# Fitting a nanobody to the helices of a TPR protein

A cysteine sits beside a tyrosine on one helix of this site, offering a small hydrophobic patch on a surface rich in aromatic and polar side chains. The target is a TPR domain protein from Methanosarcina sp. Kolksee, a putative component of the TonB system, and the binder is a nanobody. Every structure and every gain or loss in binding here is computed, and none has been measured.

Target sequence: MGRYEEAIIAYDKAIETGPKYIHAWNNKGIALYCLGRYEEAIITYKKALEINPKYVPAWNRKGNAFNDLGRYEEALQAYEKALEIDPKYVYAWHNKGIALENLGRHEEASACYKRAEELKNK

Starting nanobody: QVQLQESGGGLVQAGGSLRLSCAASGSTFSIFRMGWYRQAPGKQRELVAHSTREGIIVYADSVKGRFTISRDNAKNTVYLQMNSLKPEDTAVYYCNALTKDGGDNFPFYWGQGTQVTVSS

The two are predicted to dock like this:
Amino acid sequence: MGRYEEAIIAYDKAIETGPKYIHAWNNKGIALYCLGRYEEAIITYKKALEINPKYVPAWNRKGNAFNDLGRYEEALQAYEKALEIDPKYVYAWHNKGIALENLGRHEEASACYKRAEELKNK
Amino acid sequence: QVQLQESGGGLVQAGGSLRLSCAASGSTFSIFRMGWYRQAPGKQRELVAHSTREGIIVYADSVKGRFTISRDNAKNTVYLQMNSLKPEDTAVYYCNALTKDGGDNFPFYWGQGTQVTVSS
């Protein structure tokens, strides 16, 4: 059993004790994502977002899981929600650009990368 | 920031082989995963294979048994050995890196792509 599988077991125990502890849900999602279990990661990030719908990192991470599944429009929607909440979240600008490239929307992708770069330099 | 440089694409006859390479440069210490996606004309970009630094490997079903991904972590380089190539494998192949920057925010980085064309 690898370290991500062990981490999931630990997070599941934490969730049993405190089902509204957002960090346990989010960290379980990260471990699932790292194992390539993208659909399960999305479900888990949705639980974190039920607890706090304004938790920007989970929106970004859910977008990443959608992107890895080839569900690029759903990835865009997740990144856009992250940016609606925090327009300075540099990772969501970058990752939105990636999803746009995957859809062939290259000029829009370039604008997203420019925004990410500008935010890194301020 | 991570930069990716692909090489090894080209024209090959059906049944043939190619080996793609992709080297990462820049802020490479946080690279968690490297891999390959491809985009055929008129299709969305799709996963071919990826490998984490720790050796977790995923392959698309369409390439299992024909393609082999490998990594050289010291060189931050990923390879794709493509055997028994079919015309359906014709696509632009993109190197991809995923990093753990900013506390597992997993920013994606793409290369410019390398064309693989398989003729019958």

Numbering runs sequentially along each chain, and residues are the nanobody's unless marked as the target's. In the starting model, F32 of CDR1 and F106 of CDR3 meet at that cysteine, target C34. CDR3 also reaches target R61, Y91 and H94, while the framework lies against target Y72 and N102. Each step is compared with its parent, the best design so far.

## Step 1: F32→A, R33→Y, N105→Q

F32→A and R33→Y in CDR1, with N105→Q in CDR3, are predicted to impair binding severely. In the parent, F32 covers target C34, R33 forms a salt bridge to target D68 and a hydrogen bond to target Y38, and N105 bonds to target N60, N64 and Y89. The variant cannot be placed reliably, so the costliest change is unclear. The starting design stays.

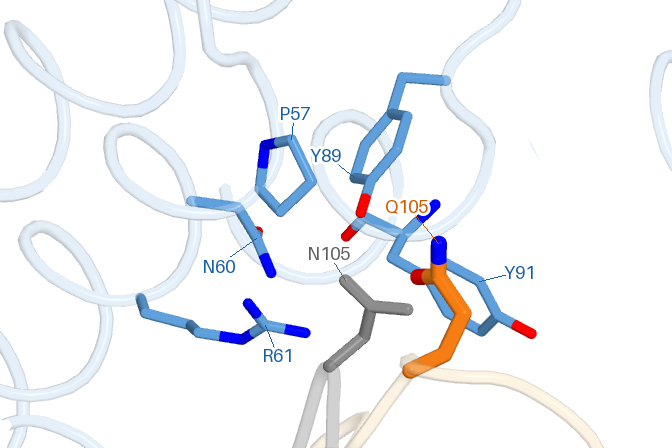
N105→Q, laid onto the parent's pose near target R61, Y89 and Y91, with the old side chain gray, the new one orange and target residues blue. Dashes in these pictures mark polar contacts in a single prediction; only those that persist from model to model count as bonds in the text.

## Step 2: P107→L, F108→N

The CDR3 mutations P107→L and F108→N give a better predicted binder. Leucine keeps proline's contact with target Y91 and extends to target H94. N108 retains the backbone hydrogen bond to that histidine and the packing on target I98, but leaves target N64, N67 and D68, a polar patch that may have suited phenylalanine poorly. Elsewhere, F106 gains a backbone bond to target N95, and Y37 loses its bond to target D68. Both mutations are carried forward.

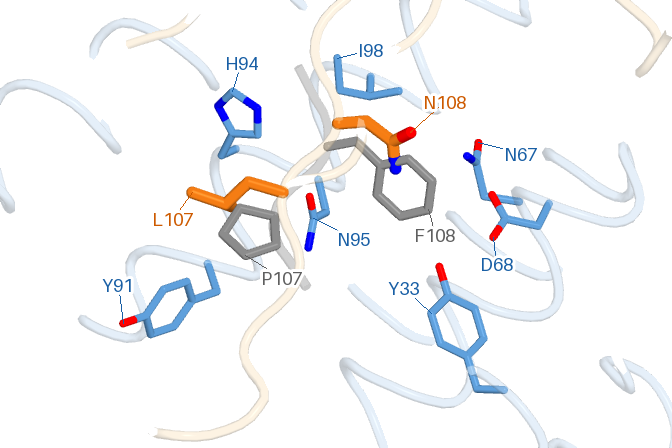
P107→L and F108→N beside target Y91, H94, N95 and I98.

## Step 3: F29→Y, E54→D, L98→Q

One mutation in each CDR, F29→Y, E54→D and L98→Q, makes a set predicted to stabilize the complex. Where L98 lay against target Y33, glutamine hydrogen-bonds to it, plausibly using the tyrosine's polar end. The shorter D54 gives up a salt bridge to target R3, and position 29 has no lasting contact either way. R45 gains a main-chain bond with target N102, while N105 loses its bond to target Y89. All three mutations join the parent and share the credit.

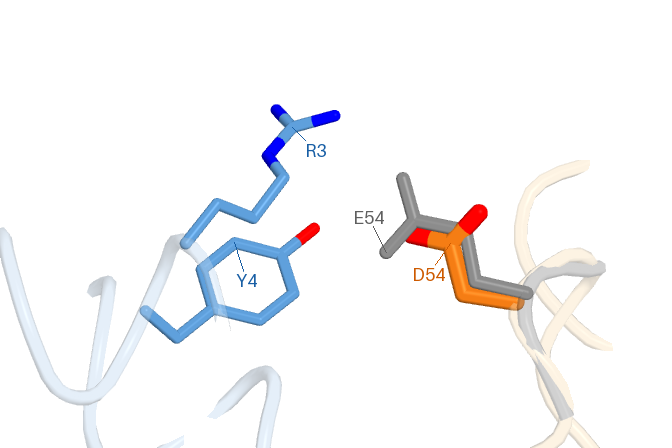
E54→D next to target R3 and Y4.

## Step 4: T28→K, V58→N, G102→S

T28→K in CDR1, V58→N in CDR2 and G102→S in CDR3 are predicted to improve binding. V58 only grazed target G36, and none of the new polar side chains touches the target consistently, so the contacts do not explain the gain. This variant becomes the parent.

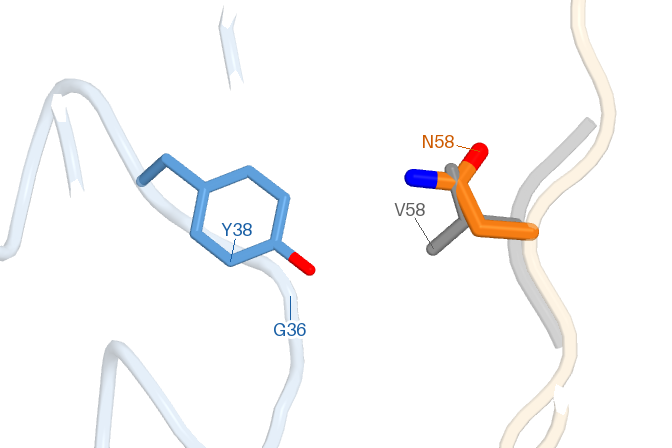
V58→N near target G36 and Y38.

## Step 5: F32→D, K100→P, L107→N

With F32→D, K100→P and L107→N, the nanobody is a far poorer predicted binder, and the set is dropped. No dependable pose emerges. Polar groups replace the hydrophobic ones facing target C34, Y91 and H94, which probably costs packing. K100 only brushed the cysteine, but proline could distort CDR3.

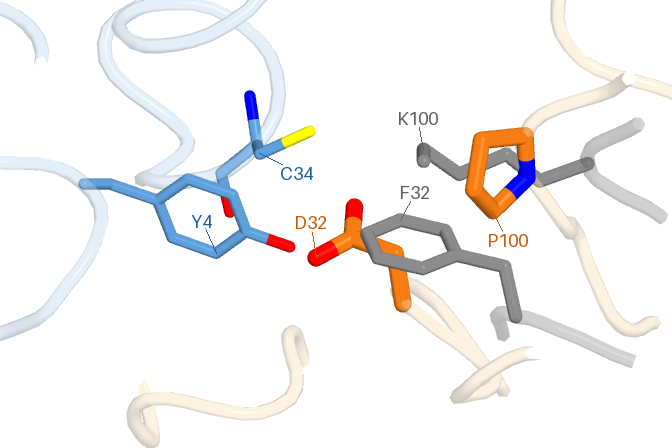
F32→D and K100→P with target Y4 and C34.

## Step 6: F32→L, T52→N, G103→N

F32→L, T52→N and G103→N are predicted to destabilize the complex greatly. Leucine only skims target C34, where the ring had packed. In CDR2, N52 turns a faint contact into a hydrogen bond to that cysteine's backbone, and in CDR3, N103 keeps the backbone bond to target R61. New contacts to target Y91 and I30 do not rescue the variant, and the parent stands.

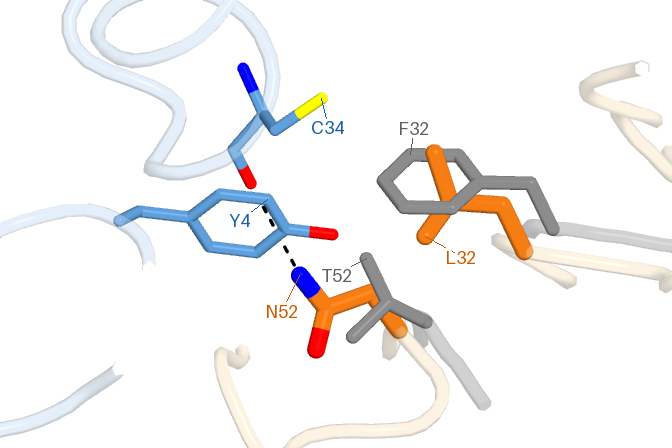
F32→L and T52→N beside target Y4 and C34.

## Step 7: T52→L, G103→D

Pairing T52→L with G103→D is predicted to impair binding sharply, so neither is kept. The contacts offer no explanation: position 52 still grazes target C34, and the backbone at 103 still bonds to target R61. Perhaps the loop needs glycine's flexibility, or position 52 has little spare room.

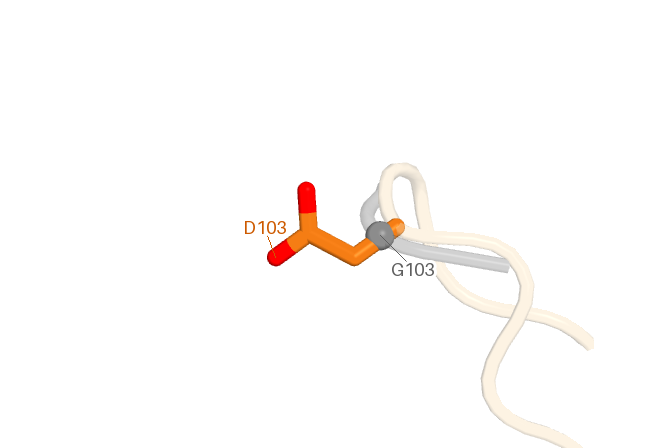
G103→D, with no target residue near enough to be drawn.

## Step 8: F32→G, F106→L

F32→G with F106→L yields a much poorer predicted binder, which is set aside. Both rings that met at target C34 are gone, including the one resting on target Y33. The variant has no trustworthy pose, so lost aromatic packing is a likely but unconfirmed cause.

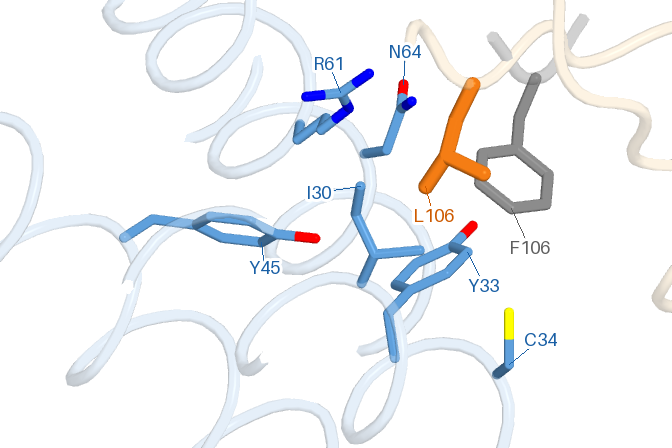
F106→L among target I30, Y33, C34 and N64.

## Step 9: F32→A, D54→S, F106→P

Together, F32→A, D54→S and F106→P are predicted to destabilize the complex severely and are discarded. The binding geometry is uncertain. D54 hardly reached target Y4, so suspicion falls on the missing rings. Proline also constrains a backbone that had bonded to target N95.

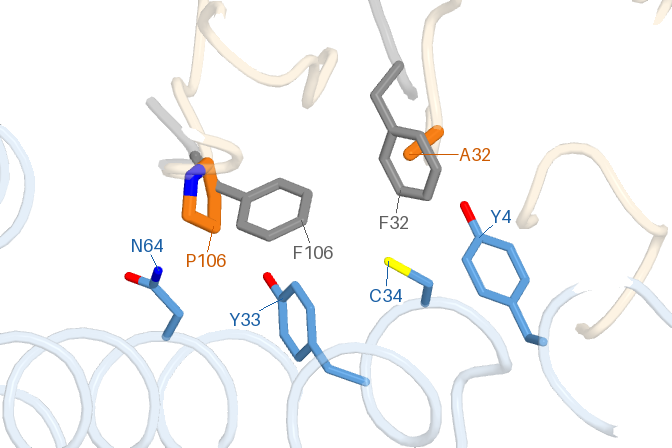
F106→P and F32→A near target Y4, Y33 and C34.

## Step 10: G103→E, F106→K

G103→E and F106→K are predicted to impair binding heavily. E103 preserves the backbone bond to target R61. Lysine still lies along target Y33 but loses the packing on target C34 and the bond to target N95, suggesting that a slender, charged chain cannot stand in for the ring. The parent is unchanged.

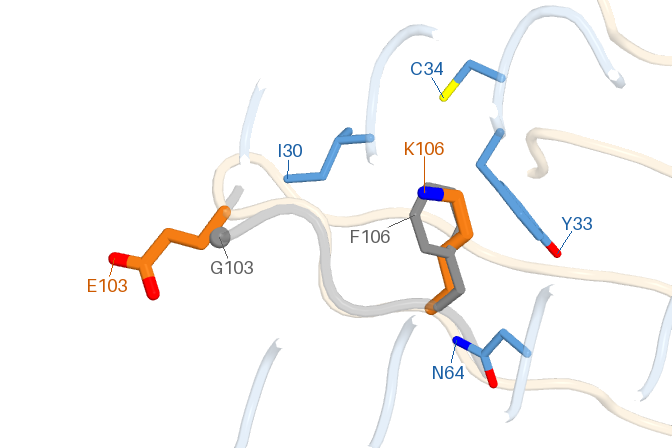
F106→K and G103→E with target I30, Y33 and C34.

## Step 11: F32→I, I56→A, L107→F

The variant carrying F32→I, I56→A and L107→F is a far poorer predicted binder and goes no further. Packing thins in every CDR: I32 scarcely reaches target C34, A56 nearly leaves target L35, and F107 keeps target Y91 but not H94. F106 also loses its bond to target N95, and gains at Q98 and N105 do not compensate.

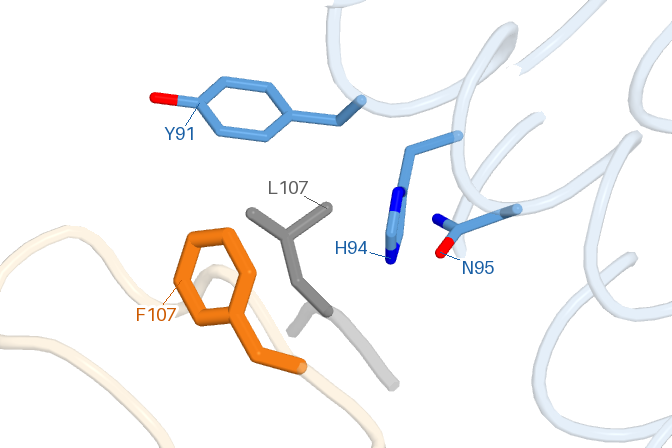
L107→F beside target Y91, H94 and N95.

## Step 12: F32→L, D54→G, L107→V

F32→L, D54→G and L107→V are predicted to destabilize the complex markedly, and the parent is retained. The model settles on no clear pose. Positions 32 and 107 remain hydrophobic, but their smaller side chains may fall short of target C34 and H94. D54 had little contact to lose.

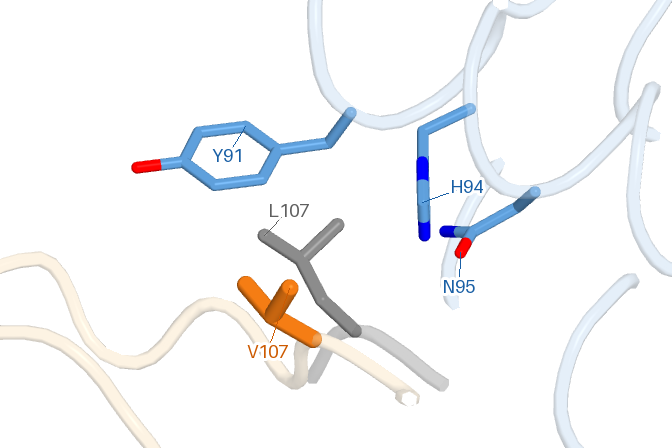
L107→V with target Y91, H94 and N95.

## Step 13: K100→W, L107→F

Within CDR3, K100→W and L107→F are predicted to impair binding greatly. W100 merely brushes target Y4, while F107 adds target V90 and K120 to leucine's contacts. Y37, R45 and D101 gain contacts too, but F106 loses target C34 and N95. The extra bulk may shift the loop off a patch that matters more. Neither mutation is kept.

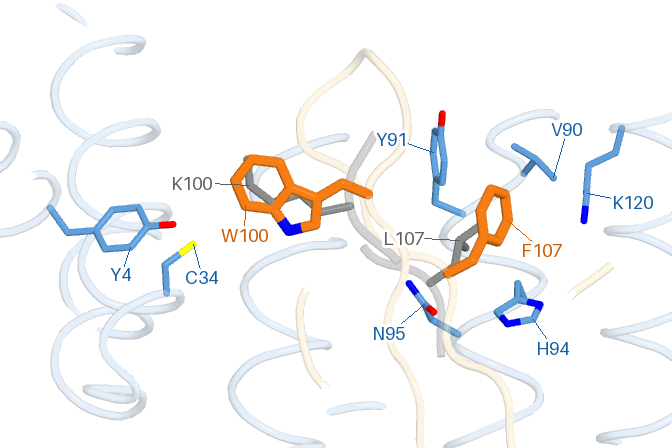
L107→F and K100→W among target Y4, V90, Y91, H94 and K120.

## Step 14: F106→R, L107→P

F106→R and L107→P make a much poorer predicted binder, and both are dropped. With no reliable pose, the reasons are tentative. Arginine brings charge to the patch at target Y33 and C34, and proline, as in the starting design, may not reach target H94.

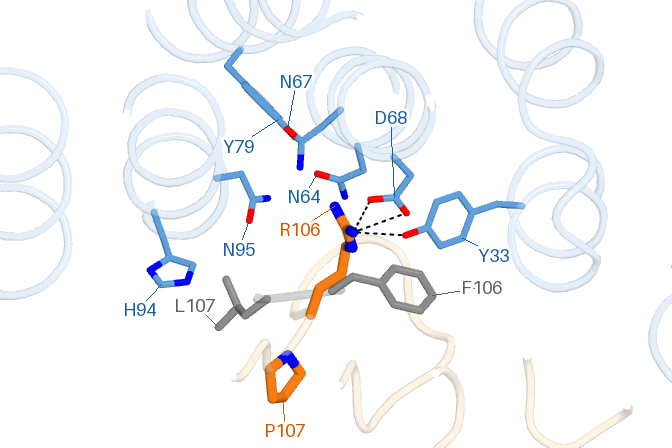
F106→R and L107→P near target Y33, N64, H94 and N95.

## Step 15: F32→H, T52→I

Combining F32→H and T52→I is predicted to destabilize the complex strongly. Histidine still packs against target C34 and adds a bond to its backbone, while I52 lightly touches target C34, L35, G36 and Y38. H50 loses its hydrogen bond to target Y38. Crowding by isoleucine or the more polar ring could be responsible, and the parent stays.

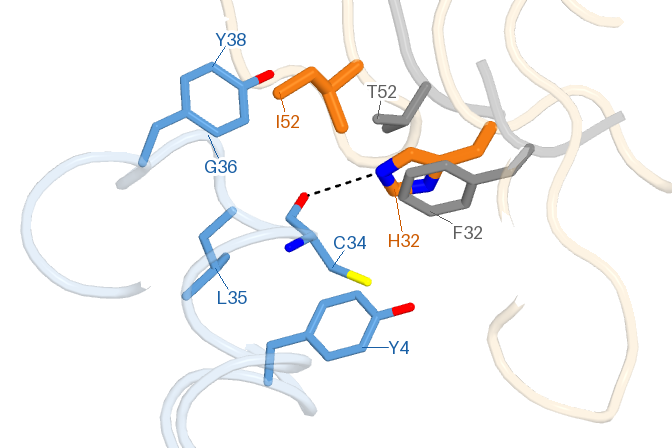
F32→H and T52→I beside target C34, L35, G36 and Y38.

## Step 16: F32→I, H50→V, F106→H

F32→I, H50→V and F106→H are predicted to impair binding badly and are not adopted. The variant cannot be positioned with confidence. Valine cannot supply the CDR2 hydrogen bond to target Y38, and replacing both phenylalanines probably loosens the packing around target C34.

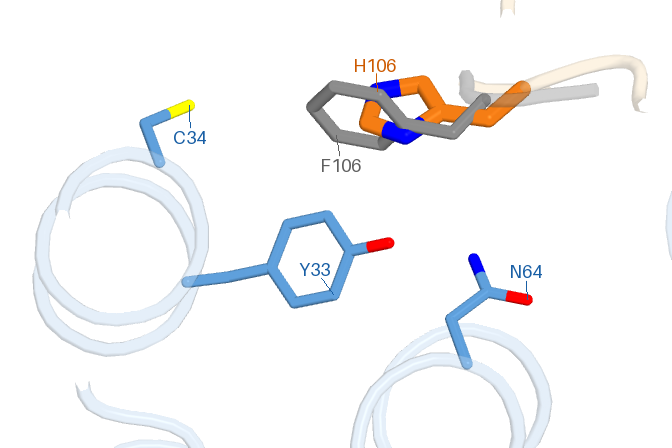
F106→H, laid onto the parent's pose near target Y33, C34 and N64.

## The resulting design

The best design comes from step 4 and carries T28→K, F29→Y, E54→D, V58→N, L98→Q, G102→S, P107→L and F108→N. It is a far better predicted binder than the start, with a confidently modelled interface.

Final sequence: QVQLQESGGGLVQAGGSLRLSCAASGSKYSIFRMGWYRQAPGKQRELVAHSTRDGIINYADSVKGRFTISRDNAKNTVYLQMNSLKPEDTAVYYCNAQTKDSGDNFLNYWGQGTQVTVSS

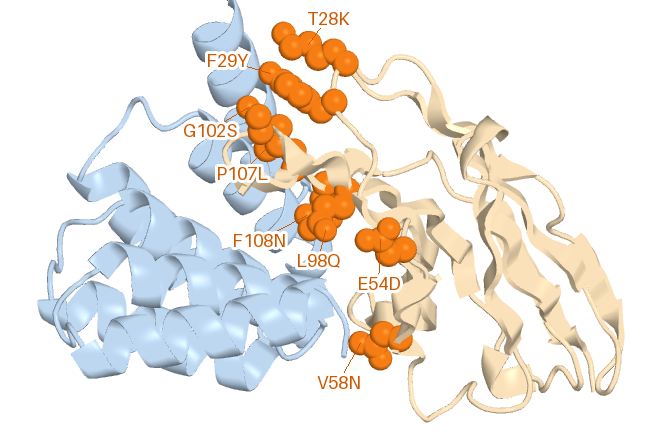
The final complex, with the target pale blue, the nanobody pale orange and side chains that differ from the start as orange spheres.

## What this target wants

The predictions favor phenylalanines at 32 and 106, covering target C34 and Y33. Further along CDR3, they favor leucine at 107 against target Y91 and H94, with amides at 98 and 108. Around this core, R33 pairs with target D68, H50 bonds to target Y38, I56 meets target L35, and the CDR3 backbone bonds to target R61, H94 and N95. Framework residues Q44, R45 and W110 complete the interface, though they were never varied.

The predictions argue against aliphatic, polar or charged replacements for either phenylalanine, and against enlarging T52 or G103. Because mutations always came in groups, these preferences are inferred from recurring patterns. Extra contacts alone did not improve predicted binding, and the favored designs keep both rings seated on the target's cysteine.